# Shaping a nanobody against a PaaI family thioesterase

The starting design was a 117-residue nanobody (VHH) set against a PaaI family thioesterase from Alloalcanivorax. The structures and binding outcomes that follow all came from computation, and none was measured.

Target sequence: MGQFDRIAEMMTPPFLRLLGVETVSIESGRVVSRLPVREALHQQNGYVHAGAVGTLADHTAGAAAGTLLDDAHMPLTAEYKVNMLRPALGVALVCEATVLKAGRALTVAESEVFAEDEQGQRKLIAKATVTLAIVPVR

Starting nanobody: DVQLVESGGGVVQPGGSLRLSCVASGYNVKYGPFGWYRQAPGKEREKVAHILVSGKTEYADSAKGRFTISRDESKNTVYLQMNSLRPEDTAAYYCRAVDLFLRLFYWGQGTLVTVSS

Computed backbone of the complex, before any changes:
Amino acid sequence: MGQFDRIAEMMTPPFLRLLGVETVSIESGRVVSRLPVREALHQQNGYVHAGAVGTLADHTAGAAAGTLLDDAHMPLTAEYKVNMLRPALGVALVCEATVLKAGRALTVAESEVFAEDEQGQRKLIAKATVTLAIVPVR
Amino acid sequence: DVQLVESGGGVVQPGGSLRLSCVASGYNVKYGPFGWYRQAPGKEREKVAHILVSGKTEYADSAKGRFTISRDESKNTVYLQMNSLRPEDTAAYYCRAVDLFLRLFYWGQGTLVTVSS
């Protein structure tokens, strides 16, 4: 097993797969993701749980930071702050993340999370600022 | 789900050329950076080239001017064009992909390149 031929390496926790987050687009410095809403994601009052909103915002920002990196480096979240602006009601959440500043050791990105209704109309429901540490991939 | 399959290796004389291919399945080649690596017998694996999401490329000093990494989104394939090959280029060559969203990295199985008289 010291050879790297044919083995996919799993280093990301399965939580994003459990949530069902989908990639919409990836461009240098900008990532858009989508989270279809399911009953399992609701909190007791029928809004999408704040934990799911925060995870979506954080991970999408990390991916945006990663678009500026080669395959030998990866972003790790050092901190993020999420402001919940409106109730998370809709058929899906859409997160748009953009790198604000890319340094050698730290990257700062911003995520905007929108709730999309059945007609495809979107309302901003949360905004996050995310600080990512840039580390070597082993 | 994700697989990377290299091909295009073989035996070639010094000064010759080869084009390595890395075909991806279960992963879209435009959604992350790719790297080509090589490992000669008795040596550690080393990066030869990489291509960023933006399309920007960089090369190891040993490969500059002779090797070209490129990406063909329509065939979901990444290439390494190797020209002016030398005996010291003899190695197993591997492609490496990063899924930026899942933060997973994948290796191909490798393809052998032998440069000999």

Numbering runs sequentially along each chain rather than following an antibody scheme, and residues are the nanobody's unless marked as the target's.

CDR3 lay against the target's helices, with Leu100 on target Gly66 and Thr67 and Phe101 reaching target Val21, Ser33, His59, Thr60 and Ala63. Tyr31 touched target Ile26. Pro33, Tyr37, Lys47, His50, Leu52, Arg96 and Val98 gathered around an acidic target loop bearing Asp70 and Asp71.

Each round altered the reference, meaning the best design up to that point.

## Round 1: H50M/F105Y

In the presence of H50M/F105Y, predicted binding appeared diminished. His50 had rested on target Asp70, and Phe105 on target Met11 and Val137. The variant had no reliable pose, so neither change could be singled out, and both were dropped.

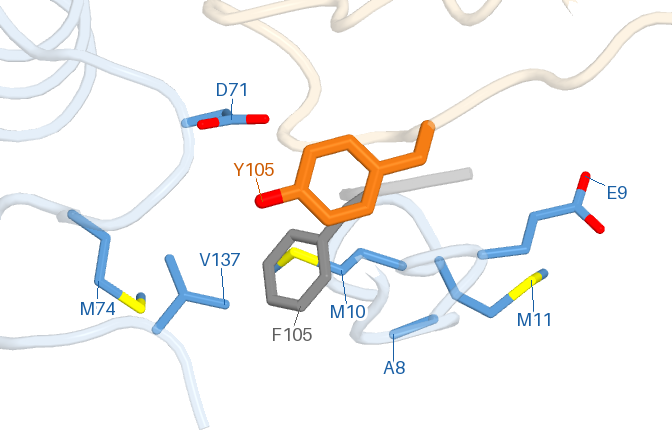
F105Y near target Met11 and Val137, with the old side chain gray, the new one orange and target residues blue. Only one of the repeated predictions is pictured each time, with dashes for its possible hydrogen bonds; the description keeps to bonds found in a majority of the models.

## Round 2: L52I/R103F

Here L52I/R103F kept predicted binding about steady. In CDR2, Ile52 retained target Asp70 and added target Leu69. In CDR3, Phe103 gave up arginine's hydrogen bond to the backbone of target Pro75 but packed against target Met11, His59, Gly62 and Pro75, perhaps an even trade. The reference stood.

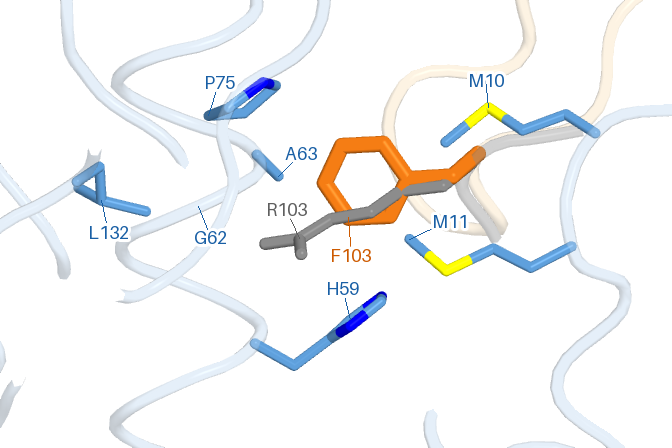
R103F among target Met11, His59, Gly62 and Pro75.

## Round 3: F101L

Relative to the reference, F101L seemed to strongly favor complex formation in the model. Leucine kept target Val21, Ser33 and Ala63 while giving up target His59 and Thr60. Tyr31 gained target Thr23 and Leu100 gained target Ala63, although Trp107 left target Phe4. The ring may have been too bulky for this site between helix and strand, with an aliphatic chain letting its neighbors settle closer. F101L was carried forward.

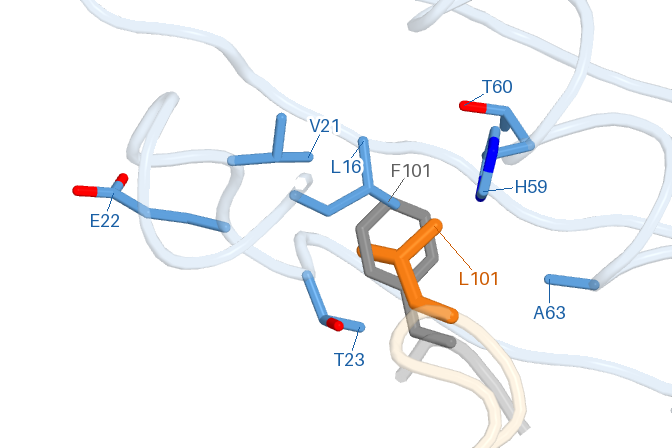
F101L beside target Val21, Thr23, His59 and Ala63.

## Round 4: R103W

With R103W present, predicted binding appeared sharply diminished. Arg103 had by now only grazed the region around target His59 and Pro75. Tryptophan instead met target Ile7, Met10 and Pro13, and the nanobody shifted, pulling Pro33 off the acidic loop and breaking Tyr37's hydrogen bond to target Asp71. The large ring apparently found new packing at the expense of the established pose. It was discarded.

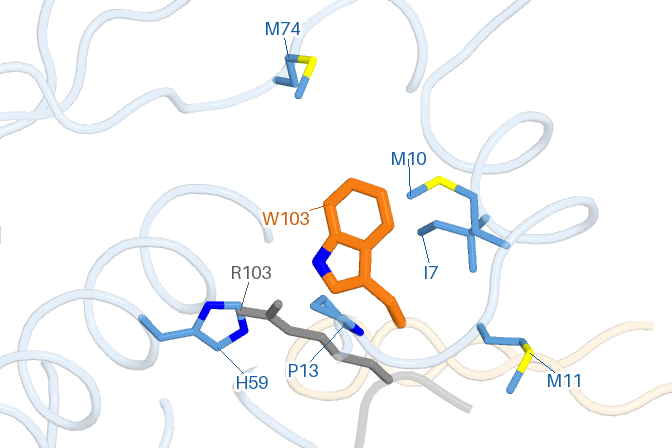
R103W near target Ile7, Met10 and Pro13, with the old binder overlaid on the new pose.

## Round 5: Y31W/R103W

Here Y31W/R103W lowered predicted binding. In CDR1, Trp31 covered the target strand from Thr23 to Ile26, without tyrosine's hydrogen bond to the backbone of target Val24. Trp103 again reached target Met10 and Pro13, the pose moved, and the same Pro33 and Tyr37 contacts vanished. The decline was milder than with R103W alone, hinting that Trp31 helped. The pair was not kept.

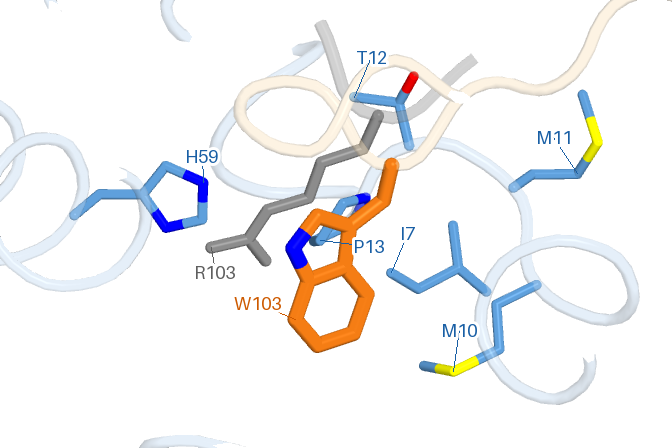
R103W near target Met10, Thr12 and Pro13, with the old binder overlaid on the new pose.

## Round 6: V53L/R96E

Compared with the reference, V53L/R96E was predicted to strongly disfavor complex formation. Val53 had touched target Glu27 and Thr67, while Arg96 had held target Asp71 through a salt bridge and a backbone hydrogen bond. No dependable pose emerged. Placing an acid opposite an acid was the likely problem, though Leu53 may have contributed. Both were dropped.

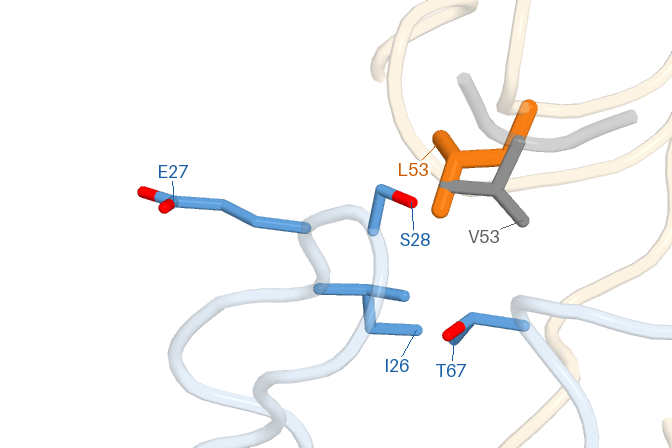
V53L near target Ile26, Glu27, Ser28 and Thr67.

## Round 7: H50A

In the presence of H50A, predicted binding appeared essentially unaffected. Histidine had packed against target Asp70, whereas alanine scarcely reached the loop. Leu52 picked up target Leu69, but Glu58 came near the like-charged target Asp70. The histidine ring thus seemed dispensable, although without a gain the reference stayed.

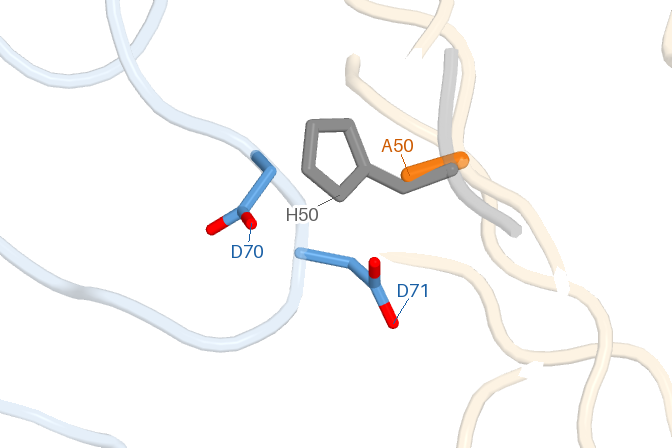
H50A beside target Asp70 and Asp71.

## Round 8: Y31W/L52I

Here Y31W/L52I raised predicted binding. Trp31 traded tyrosine's backbone hydrogen bond for packing along target Thr23, Val24, Ser25 and Ile26, plausibly because a broad indole lies well on a strand. Ile52 added target Leu69 to its contact with target Asp70, and Leu101 gained target Thr23. Neither change was tested alone, and both entered the reference.

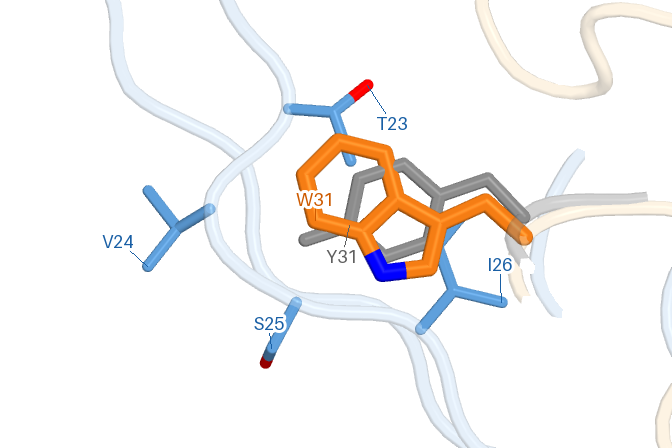
Y31W along target Thr23, Val24, Ser25 and Ile26.

## Round 9: K56E/R103F

Relative to the reference, K56E/R103F seemed to strongly disfavor the modelled complex. Position 56 in CDR2 had no lasting contact before or after. Phe103 replaced arginine's light touch with packing on target Met11, Pro13 and His59, and the shifted pose again cost Pro33 and Tyr37 their hold on the acidic loop. This resembled Trp103, but Phe103 had been tolerated in round 2, so the altered background or Glu56's negative charge may have mattered. Neither was kept.

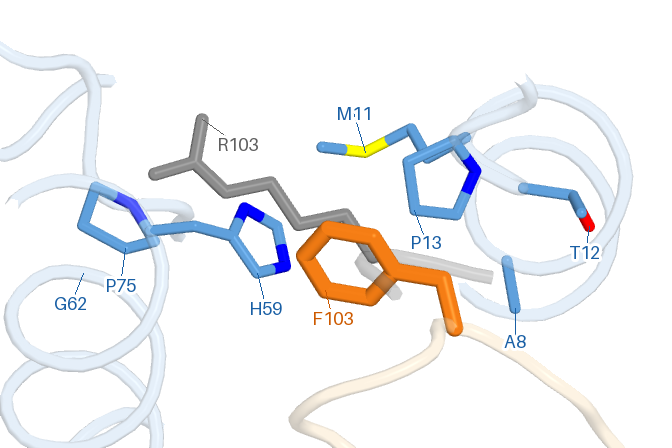
R103F among target Met11, Pro13, His59 and Pro75.

## Round 10: S54E

With S54E in place, predicted binding appeared greatly diminished. Serine in CDR2 had only brushed target Ser28. Glutamate packed against it, but Lys47 lost its salt bridge to target Asp70, Tyr37 its packing on target Asp71, and Trp31 its contact with target Val24. A longer, acidic side chain may have fitted poorly so near target Glu27. Serine stayed.

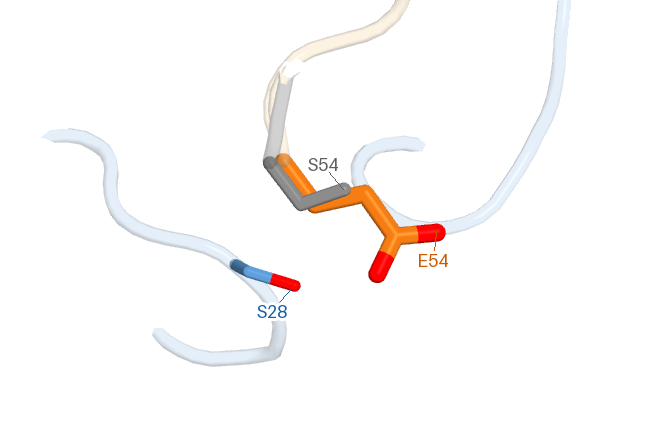
S54E beside target Ser28.

## Round 11: F34M/V98T

Here F34M/V98T sharply lowered predicted binding. Phe34 had skimmed target Asp71 and Val98 had packed against it, but neither replacement held a contact. Pro33 and Tyr37 also lost packing on the acidic loop. Either change could have disturbed the surface cradling that loop, and both were discarded.

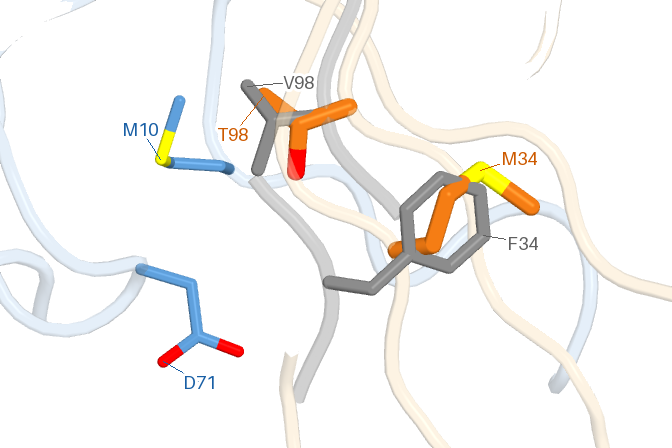
V98T and F34M with target Met10 and Asp71.

## Round 12: N28P/L101M

Against the reference, N28P/L101M was predicted to favor complex formation. Leu101 had touched target Leu16, Val21, Thr23, Ser33 and Ala63. Methionine settled on target Thr23, Thr60 and Ala63, and Val53 gained target Ser28. Position 28 made no persistent contact either way. Methionine's flexibility may have improved the fit, or proline may have stiffened CDR1. Both were carried forward.

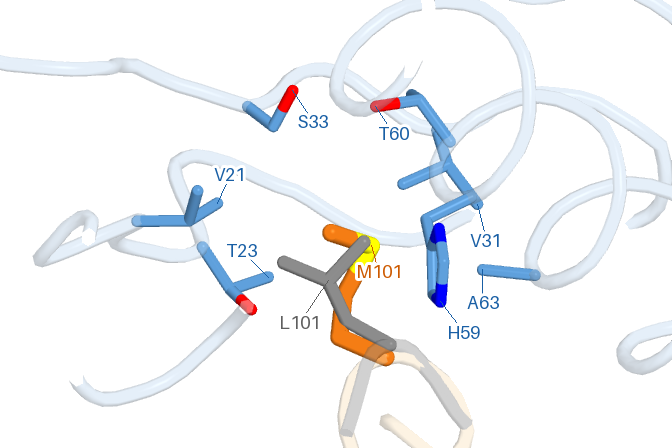
L101M among target Thr23, Thr60 and Ala63.

## Round 13: P33L/L102I

In the presence of P33L/L102I, predicted binding appeared much diminished. Leu33 touched target Asp70 and Asp71 as proline had, while position 102 moved from target Leu16 to target Pro14. Ile52, Leu100 and Met101 each lost a contact. Losing proline's rigidity or adding a branch near the CDR3 backbone might have unsettled the loops. The reference stood.

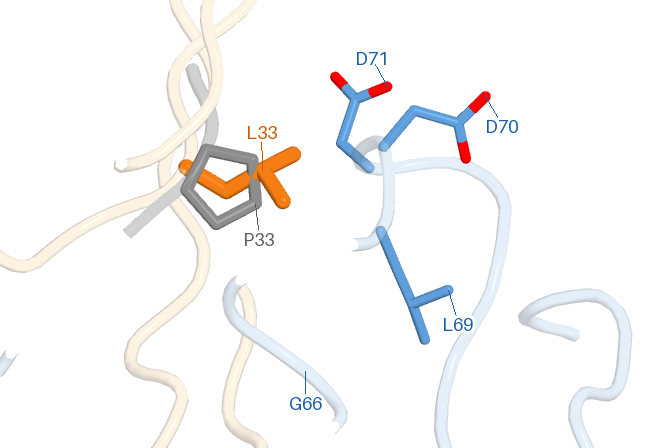
P33L beside target Leu69, Asp70 and Asp71.

## Round 14: M101T

Here M101T greatly lowered predicted binding. Threonine formed a hydrogen bond to target Thr23 but lost methionine's packing, including that on target Thr60 and Ala63. Leu100 also left target Ala63, and Leu102 left target Leu16. A short polar side chain probably could not fill the site, so methionine remained.

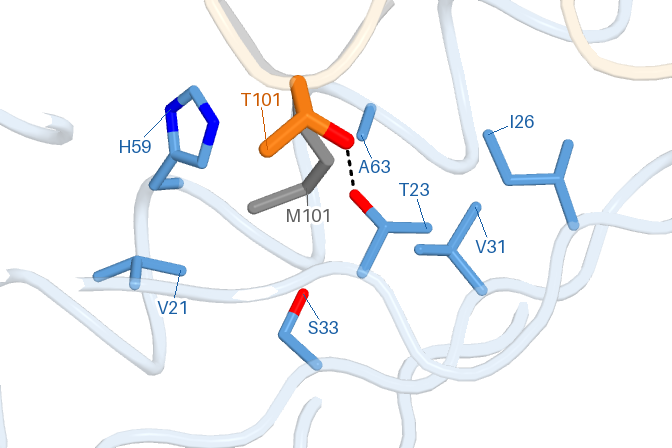
M101T near target Thr23, Ser33 and Ala63.

## Round 15: P33L/F105L

Relative to the reference, P33L/F105L seemed to strongly disfavor the computed complex. Leu33 again touched both target aspartates, while position 105 in CDR3 exchanged target Val137 for target Met11. The pose shifted, and Tyr37, Lys47 and Ile52 lost contacts with the acidic loop. Both P33L variants had fared poorly, though neither isolated that change. The pair was dropped.

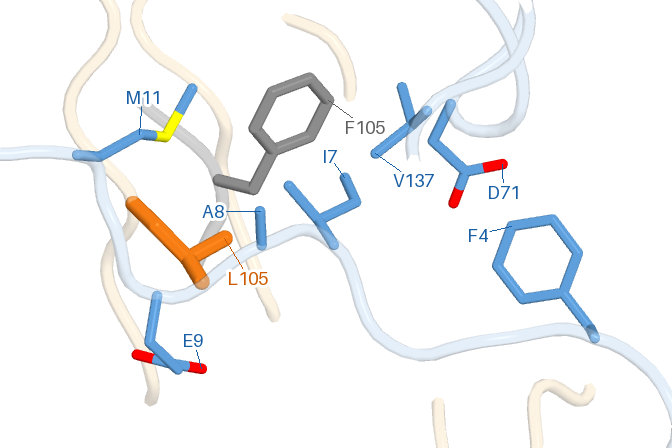
F105L near target Ala8, Met11 and Val137.

## Round 16: G35D/F105L

With G35D/F105L present, predicted binding appeared diminished. Gly35 had lain just within reach of target Asp71, but aspartate made no stable contact. Leu105 left target Val137 and merely grazed target Phe4, Asp5 and Ala8. The nanobody moved, separating Pro33 and Tyr37 from the acidic loop. Charge repulsion or loss of the ring could explain this, and neither change was kept.

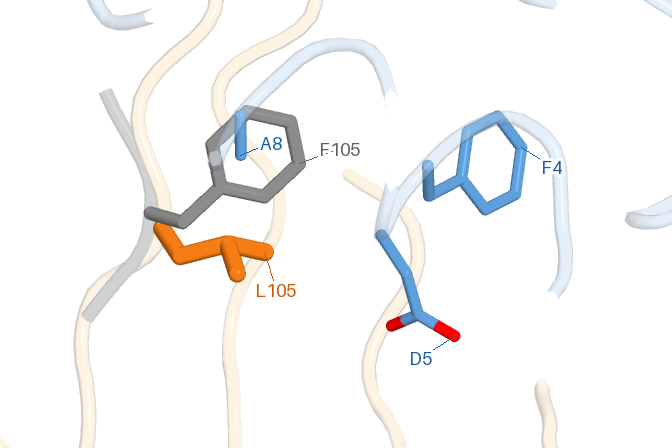
F105L near target Phe4, Asp5 and Ala8, with the old binder overlaid on the new pose.

## What this target wants

The best design came from round 12 and carried N28P/Y31W/L52I/F101M. It had a confidently modelled interface and was predicted to bind far better than the start.

Final nanobody: DVQLVESGGGVVQPGGSLRLSCVASGYPVKWGPFGWYRQAPGKEREKVAHIIVSGKTEYADSAKGRFTISRDESKNTVYLQMNSLRPEDTAAYYCRAVDLMLRLFYWGQGTLVTVSS

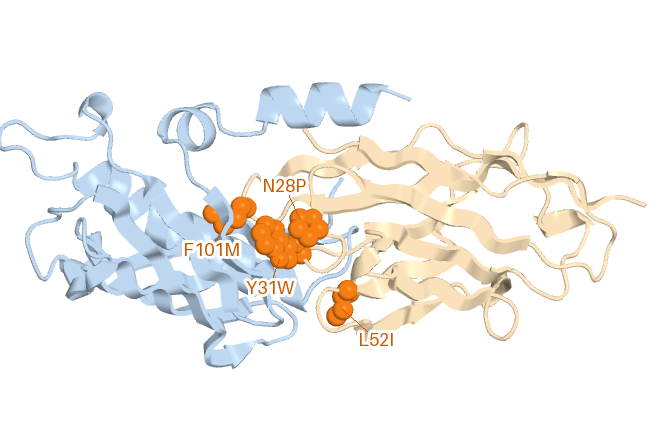
The final complex, with the target pale blue, the nanobody pale orange and side chains that differ from the start as orange spheres.

The predictions favored a medium-sized aliphatic side chain, leucine or methionine, at position 101 near target Thr23 and Ala63, flanked by Leu100 and Leu102. Phenylalanine and threonine served less well there. Trp31 along the target strand and Ile52 beside target Leu69 were favored as a pair.

They also favored preserving the grip on target Asp70 and Asp71: positive charge at Lys47 and Arg96, a hydrogen bond from Tyr37, and compact nonpolar packing from Pro33 and Val98. His50 could shrink with little effect, while every variant replacing Phe105 fell back, always alongside another change.

The predictions argued against tryptophan at position 103 and against new acidic residues, although only S54E tested an acid alone. Extra local contacts did not pay when the nanobody lost its hold on the acidic loop.